User: An aspartate in a target loop sits between the binder's CDR2 and CDR3. The target is the DUF2147 domain-containing protein of Shimia thalassica, and the binder is a nanobody.

Target: MKTALRSVAIAATILTAGLAQADILGTWRTEPSDGATLDVKIAACGDALCGHVVDVNGGADASLIGTQIIKGMTGSDAAGYSGGQIFAPDTGKWYRSKISRSGNNISVSGCVAGGLICRSQIWTTR

Starting nanobody: QVQLVESGGGLVQAGDSLRLACAASGIALSDASVGWFRQAPGKEREYIARISRSGLIIYYADSVKGRYTISRDNAKNTAYLQMNSLKPEDTANYYCAAGPGLGFFSTRDTYDYWGQGTQVTVSS

In silico complex, binder last:
């Protein structure tokens, strides 16, 4: 009993609670593409994370609002987020994607060539 | 063999409007990012407008914003630049260009194909 006590349970609870949360949830602003930005809300969708456009700025078409641009993303802050895809509104295509924390921001990538060639953006919290 | 042919240039007066057209062959403009550039005598080529491959992202340089409108008619495989409230400073050779559209991965597209240019001269 005293050992079961052992603060270990308390410490583990605190640690597991912190590790269980997906810190990329919330609303993020994309890097500008020729001055256009999107505000993207990342939220849980089933067993994965999804992202939907909630606002646009610059030359981005308002018809993008409500459009899903991230799907199937899984993972954690510690392991990184992968397995999903991202839609690029300028090309109109889906790309394999990864997401990771970059300080107080997130790094969001789109990849081609089976994942061998990737480029990333830094999205800022809104 | 890809070809871009600009038309619609000419001599106009300050305050007039012109519509440039860029007719493409050998590629589908629905699969391309289209840019417009201009070059005045003795100056470097200026990037003035772009319509992304999807048509959902549009760019204008500050020098033309609010006066120029880029558009595309995929059925005619033609891009357009509507130029309103023209000024003598808009006098230049105007070029269209087309490329694959890499907007997500870059802040500016690269352009593989260029037209020969069409001259716009705006007199005061």
């Amino acid at each position: 009993m005293k050992t079961a006590l052992r603060s270990v349970a308390i410490a583990a609870t605190i640690l597991t609670a912190g590790l269980a949360q997906a810190d990329i949830l919330g609303t993020w602003r994309t890097e500008p593409s020729d001055g256009a930005t999107l505000d993207v809300k990342i939220a849980a969708c089933g067993d994965a994370l999804c992202g939907h456009v909630v606002d646009v700025n610059g030359g981005a078409d308002a018809s993008l609002i409500g459009t899903q641009i991230i799907k199937g993303m899984t993972g954690s802050d510690a392991a990184g987020y992968s397995g999903g895809q991202i839609f690029a509104p300028d090309t109109g295509k889906w790309y394999r994607s990864k997401i990771s924390r970059s300080g107080n921001n997130i790094s969001v990538s789109g990849c081609v060539a089976g994942g061998l060639i990737c480029r990333s953006q830094i999205w800022t919290t809104r | 063999q890809v070809q871009l042919v600009e038309s619609g240039g000419g001599l106009v007066q300050a305050g007039d409007s012109l519509r440039l057209a860029c007719a493409a062959s050998g590629i589908a403009l629905s699969d391309a990012s289209v840019g417009w550039f201009r070059q005045a005598p003795g100056k470097e080529r200026e990037y003035i407008a772009r319509i992304s491959r999807s048509g959902l992202i549009i760019y204008y340089a500050d020098s033309v914003k609010g006066r120029y409108t880029i558009s595309r008619d995929n059925a005619k495989n033609t891009a357009y630049l509507q130029m309103n409230s023209l000024k003598p400073e808009d006098t230049a050779n105007y070029y269209c260009a087309a490329g694959p559209g890499l907007g997500f991965f870059s802040t500016r597209d690269t352009y593989d194909y260029w037209g020969q240019g069409t001259q716009v001269t705006v007199s005061s």

How do they meet?

Reply: That aspartate is Asp90, numbering each chain sequentially rather than by an antibody scheme. It hydrogen-bonds with both binder loops. The binder's Arg50 forms a salt bridge with target Asp34, while its Phe104 and Phe105 lie against the target's strands. Every structure here, and every gain, loss or tie, is a computational estimate. Each trial changes the reference, the best binder so far.

User: Suppose someone swaps in R50K, S52T and F104Q. Would that be an upgrade for binding?

Reply: No, a large predicted downgrade, with no reliable pose. In the reference, CDR2's Arg50 pairs with target Asp34, Ser52 bonds to target Asp90's backbone, and CDR3's Phe104 covers target Ile86 and Ala88. Lysine alters the charge's reach, threonine adds bulk and glutamine is polar; any could be responsible.

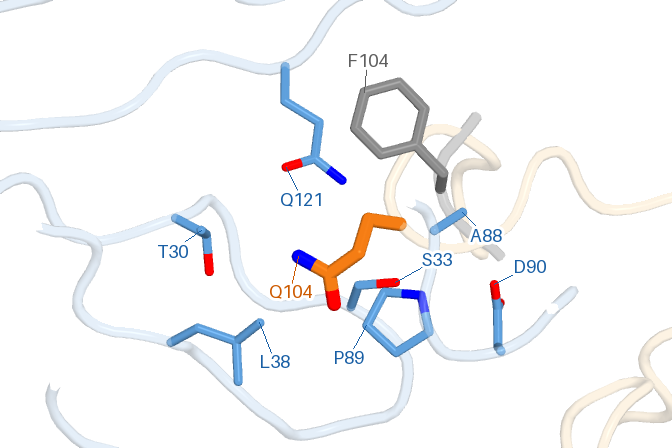
F104Q near target Ala88, Pro89 and Gln121, with the old side chain gray, the new one orange and target residues blue. Each close-up shows one of several predicted models, with close polar atoms joined by dashes; some don't hold up in repeat predictions, and the text doesn't count them.

User: Characterise the effect of S52D with F104V.

Reply: Strongly unfavourable in the prediction, again without a trustworthy pose. Aspartate would put negative charge beside target Asp90, and valine offers much less hydrophobic surface than phenylalanine. Their effects cannot be separated.

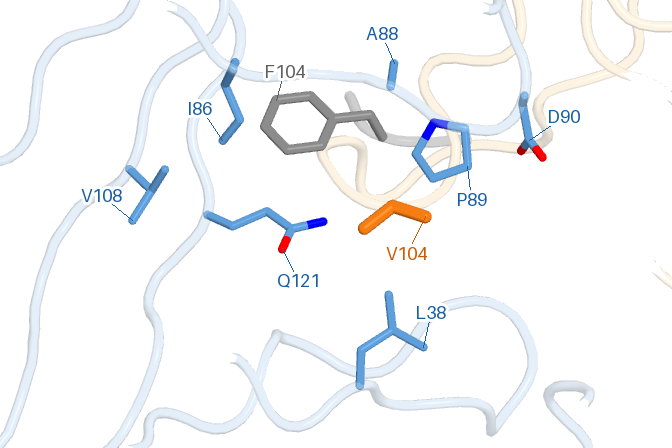
F104V near target Ile86, Ala88 and Val108.

User: Say whether S54V with F105D raises binding.

Reply: It doesn't; predicted binding falls, and the pose shifts. In CDR2, Val54 touches target Gly92 but loses serine's hydrogen bonds to the Pro89 and Asp90 backbone. In CDR3, Asp105 gives up phenylalanine's contacts with target Gly110 and Arg119, gaining a salt bridge to Lys93 and a hydrogen bond to Tyr95. These apparently cannot repay the losses, which include binder Ser52's bond to Asp90.

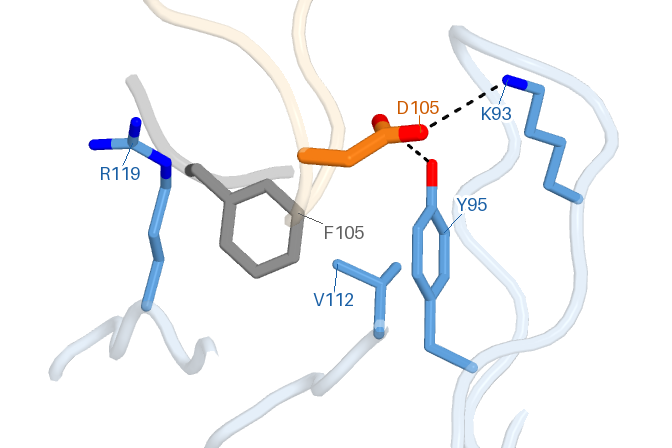
F105D near target Lys93, Tyr95 and Arg119, with the old binder laid onto the new pose.

User: Would R53F with I58L, both in CDR2, be an upgrade?

Reply: No, a steep predicted downgrade, with no dependable placement. Binder Arg53 and Ile58 make backbone hydrogen bonds with target Asp90 and Gly59, respectively. Phenylalanine removes a positive charge near target Lys93, but either new side chain might disturb that backbone pairing.

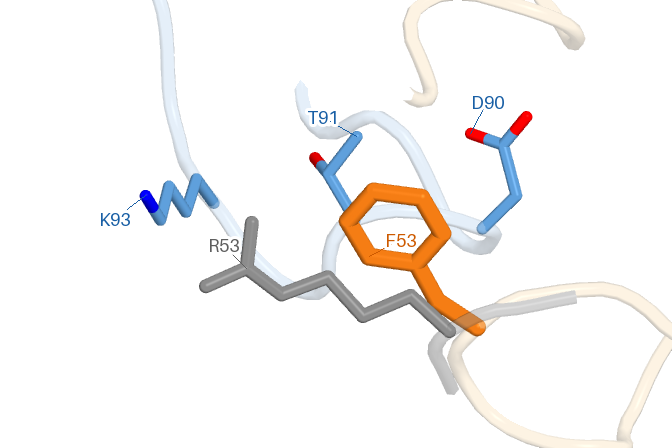
R53F near target Asp90, Thr91 and Lys93.

User: What is the effect of F104I with T107K?

Reply: Neutral: predicted binding is about the same, so the reference stays. Binder Ile104 retains target Ile86 and Ala88 and adds Pro89, though it loses Ser109 and Gly110. Position 107, also in CDR3, merely grazes the target either way. A sizeable aliphatic side chain seems tolerable at 104 here.

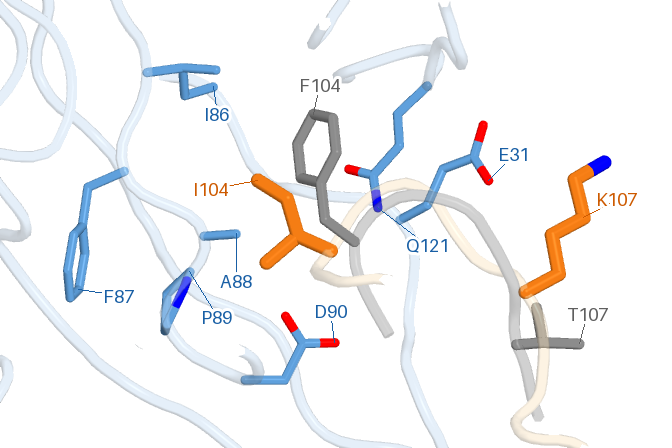
F104I and T107K with target Glu31, Ile86, Ala88 and Pro89.

User: Does R50I raise binding?

Reply: It doesn't; predicted binding drops sharply, and no credible pose emerges. Isoleucine cannot replace arginine's salt bridge to target Asp34. Since this change stands alone, it suggests that Arg50 is an anchor.

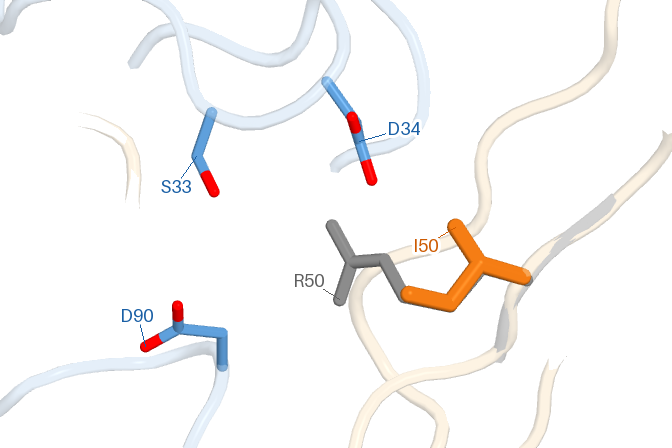
R50I near target Ser33, Asp34 and Asp90, with the variant laid onto the earlier pose.

User: Suppose someone swaps in F105A. An upgrade?

Reply: No, a major downgrade in the model, which cannot place the binder with confidence. The Phe105 ring lies against target Tyr95, Gly110 and Arg119, and alanine's methyl group is probably too small to cover that surface.

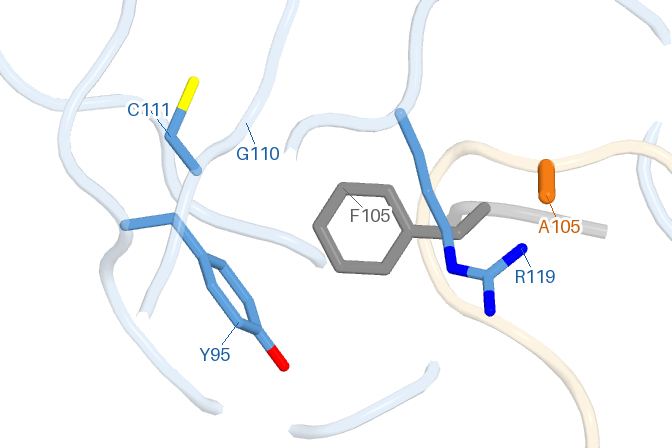
F105A near target Tyr95, Gly110 and Arg119.

User: Characterise R50Y with L56R.

Reply: Very unfavourable for predicted binding, with the pose uncertain. Tyrosine lacks the charge to pair with target Asp34. CDR2's Leu56 rests against target Asp61 and Leu64, where arginine might suit the acid but not the leucine. Losing Arg50 could suffice, so L56R's own effect is unknown.

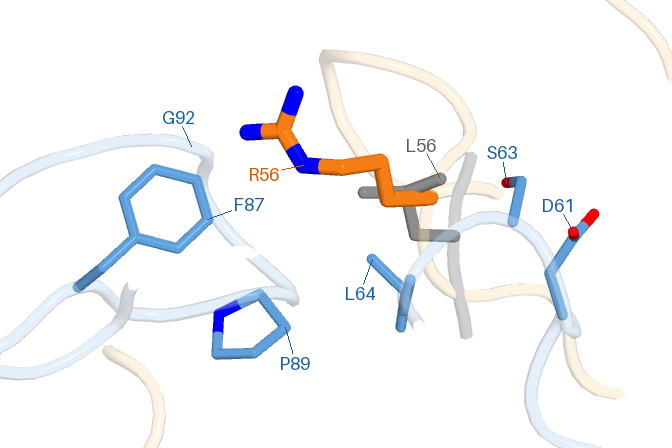
L56R near target Asp61, Leu64 and Phe87.

User: Say whether T107P raises binding.

Reply: It does in the prediction, and this becomes the reference. Binder Thr107 only brushes target Pro32 and Asp34, whereas Pro107 makes a backbone hydrogen bond with Asp34. Proline has no amide hydrogen, so its carbonyl must be the acceptor; its ring may hold CDR3 in a suitable shape.

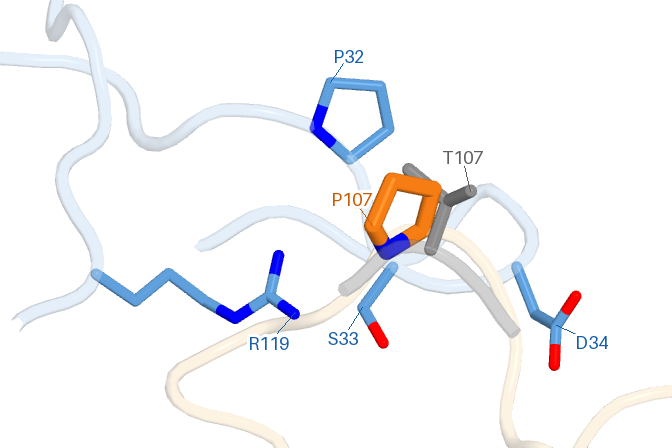
T107P near target Pro32, Ser33 and Asp34.

User: Would R53Q, G103F and D109G together be an upgrade?

Reply: Yes, a predicted upgrade, and all three carry forward. Gln53 keeps the backbone bond to target Asp90 while removing the positive charge near target Lys93. In CDR3, Gly103 hardly reaches the target, but Phe103 meets its Tyr95, Gly110, Val112, Cys118 and Arg119. Binder Gly109 has no lasting contact but removes a negative charge near Asp90. Both packing and reduced repulsion plausibly help, though neither is isolated.

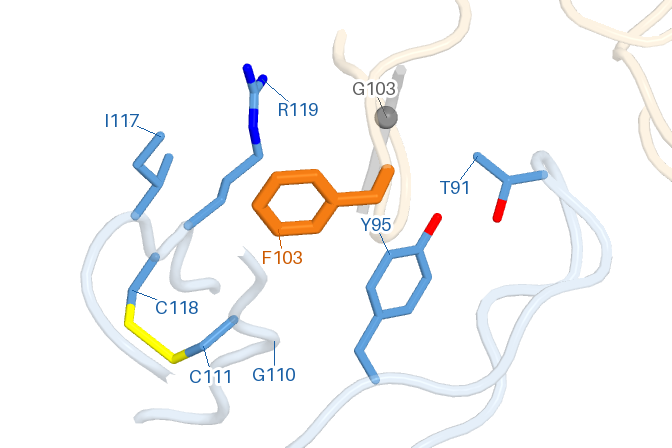
G103F near target Tyr95, Cys118 and Arg119.

User: How does G101P affect binding?

Reply: Very unfavourably, by the prediction. Neither residue at this CDR3 position steadily touches the target, so contacts don't explain it. The loop may need a backbone shape that glycine allows and proline forbids.

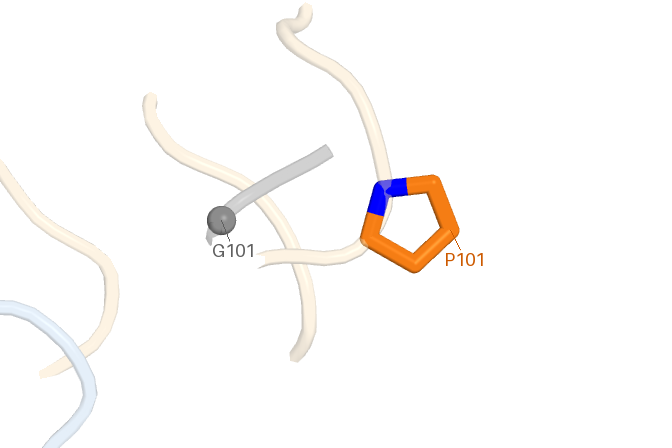
G101P, with the old binder laid onto the new pose and no target residue close enough to draw.

User: Do R50H, L56H and F104N raise binding?

Reply: They don't; predicted binding is far lower, with no convincing pose. Histidine at 50 is short and mostly uncharged, a poor partner for target Asp34. The other changes put polar groups where Leu56 meets target Leu64 and where Phe104 now meets target Ile86 and Val108. Any could contribute.

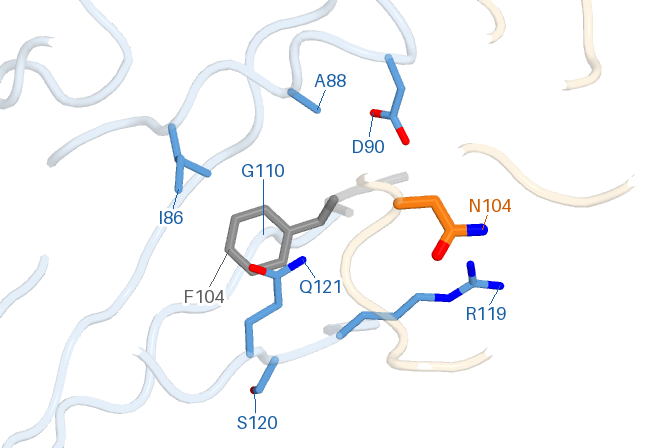
F104N near target Ile86, Gly110 and Gln121.

User: Suppose someone swaps in Q53R and I58L. Is that an upgrade?

Reply: No, a large predicted downgrade, and the pose is unresolved. Both positions normally bond to the target through their backbones. Arginine restores a charge that sat near target Lys93, yet earlier references dock with it. That casts suspicion on I58L, shared with the R53F trial: isoleucine's branching may support the pairing with target Gly59. I58L is never tried alone, however.

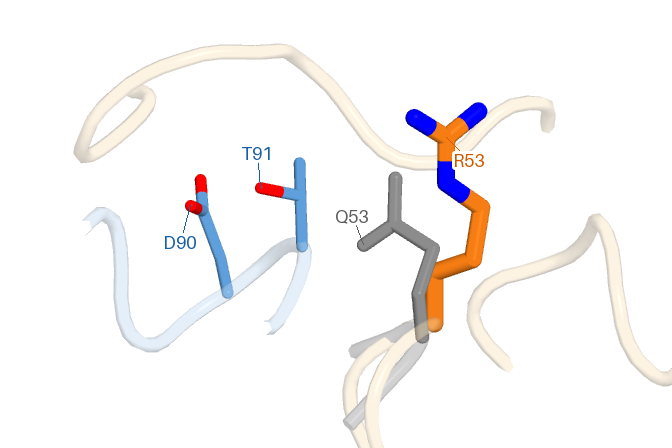
Q53R near target Asp90 and Thr91.

User: Characterise F104Y with S106V.

Reply: Strongly unfavourable for modelled binding. Binder Tyr104 leaves the patch around target Ile86 and Val108 and meets Ser33 and Pro89 instead. Val106 loses serine's hydrogen bonds to target Ser33 and Asp90, and binder Phe105 also loses its bond to Asp90. Adding a hydroxyl at 104 or removing one at 106 could each unsettle CDR3.

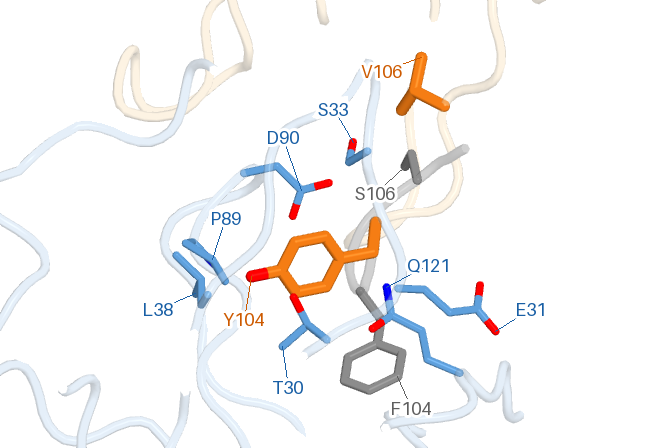
F104Y and S106V near target Ser33, Pro89 and Asp90, with the old binder laid onto the new pose.

User: Say whether F103P raises binding.

Reply: It doesn't; predicted binding is roughly flat, and Phe103 stays. Of the ring's target contacts, proline keeps only Tyr95. Meanwhile binder Pro107 touches target Arg119 and regains its bond to Asp34, absent in the current reference. That may compensate, so the aromatic ring seems dispensable.

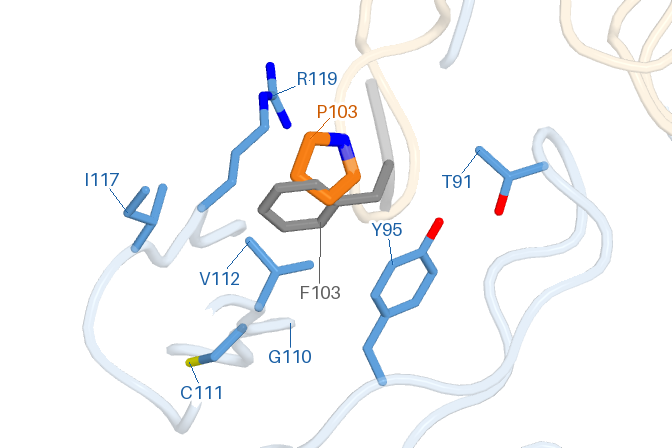
F103P near target Tyr95, Val112 and Arg119.

User: Would I57L with Y111F be an upgrade?

Reply: Yes, a predicted upgrade, and both are kept. CDR2's Leu57 retains target Ala60, Pro89 and Asp90 but loses Ala36. CDR3's position 111 has no stable target contact before or after. Elsewhere, binder Arg50 gains a hydrogen bond to target Ser33, Gln53 nestles against Asp90, and Pro107 bonds with Asp34. The benefit may be indirect, and neither change can claim it alone.

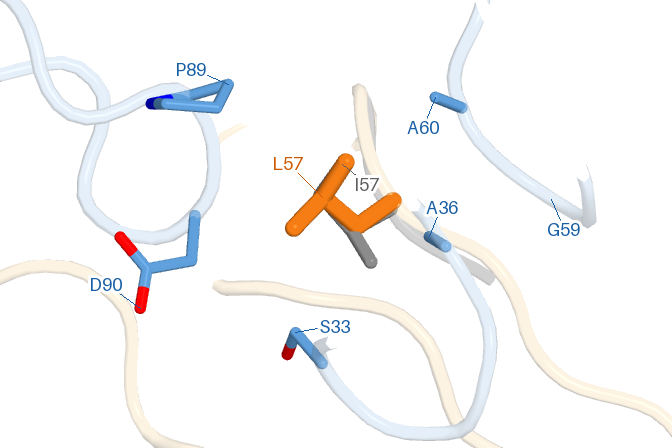
I57L near target Ala36, Ala60, Pro89 and Asp90.

User: Which design is best overall?

Reply: That last one, carrying R53Q, I57L, G103F, T107P, D109G and Y111F. Its interface is confidently modelled, and its predicted binding is far better than the start's.

Final nanobody: QVQLVESGGGLVQAGDSLRLACAASGIALSDASVGWFRQAPGKEREYIARISQSGLLIYYADSVKGRYTISRDNAKNTAYLQMNSLKPEDTANYYCAAGPGLFFFSPRGTFDYWGQGTQVTVSS

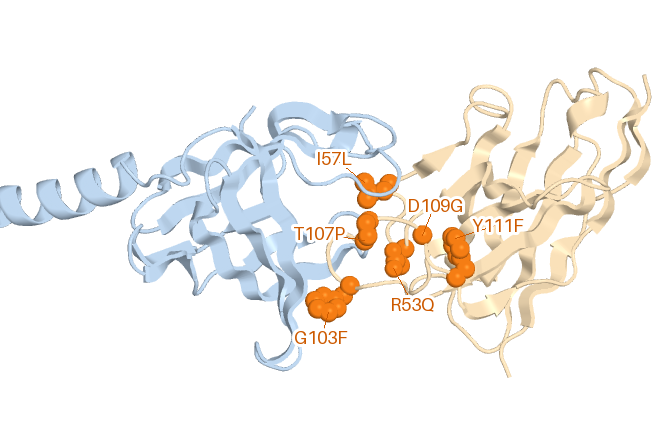
The whole final complex, target pale blue and binder pale orange, with side chains that differ from the start as orange spheres.

User: What does this target want from a binder?

Reply: The predictions favour Arg50 against target Asp34, supported by binder Tyr47 and Tyr59. Around target Asp90, they favour small hydrogen-bonding serines at binder positions 52, 54 and 106, with neutral Gln53 and Gly109 avoiding like-charge encounters, although that evidence comes from combined changes. Binder Leu56, Leu57 and Ile58 supply packing and backbone pairing along the target's Gly59 to Leu64 stretch.

In CDR3, they favour substantial hydrophobic side chains at 104 and 105. Phe104 covers target Ile86, Ala88 and Val108, while Phe105 ends up against Thr30, Pro89 and Gln121. Position 103 accepts phenylalanine or proline beside target Tyr95, and proline suits 107.

They argue against replacing Arg50, shrinking Phe105 or putting proline at 101 and, less certainly, against polar residues at 104 or leucine at 58.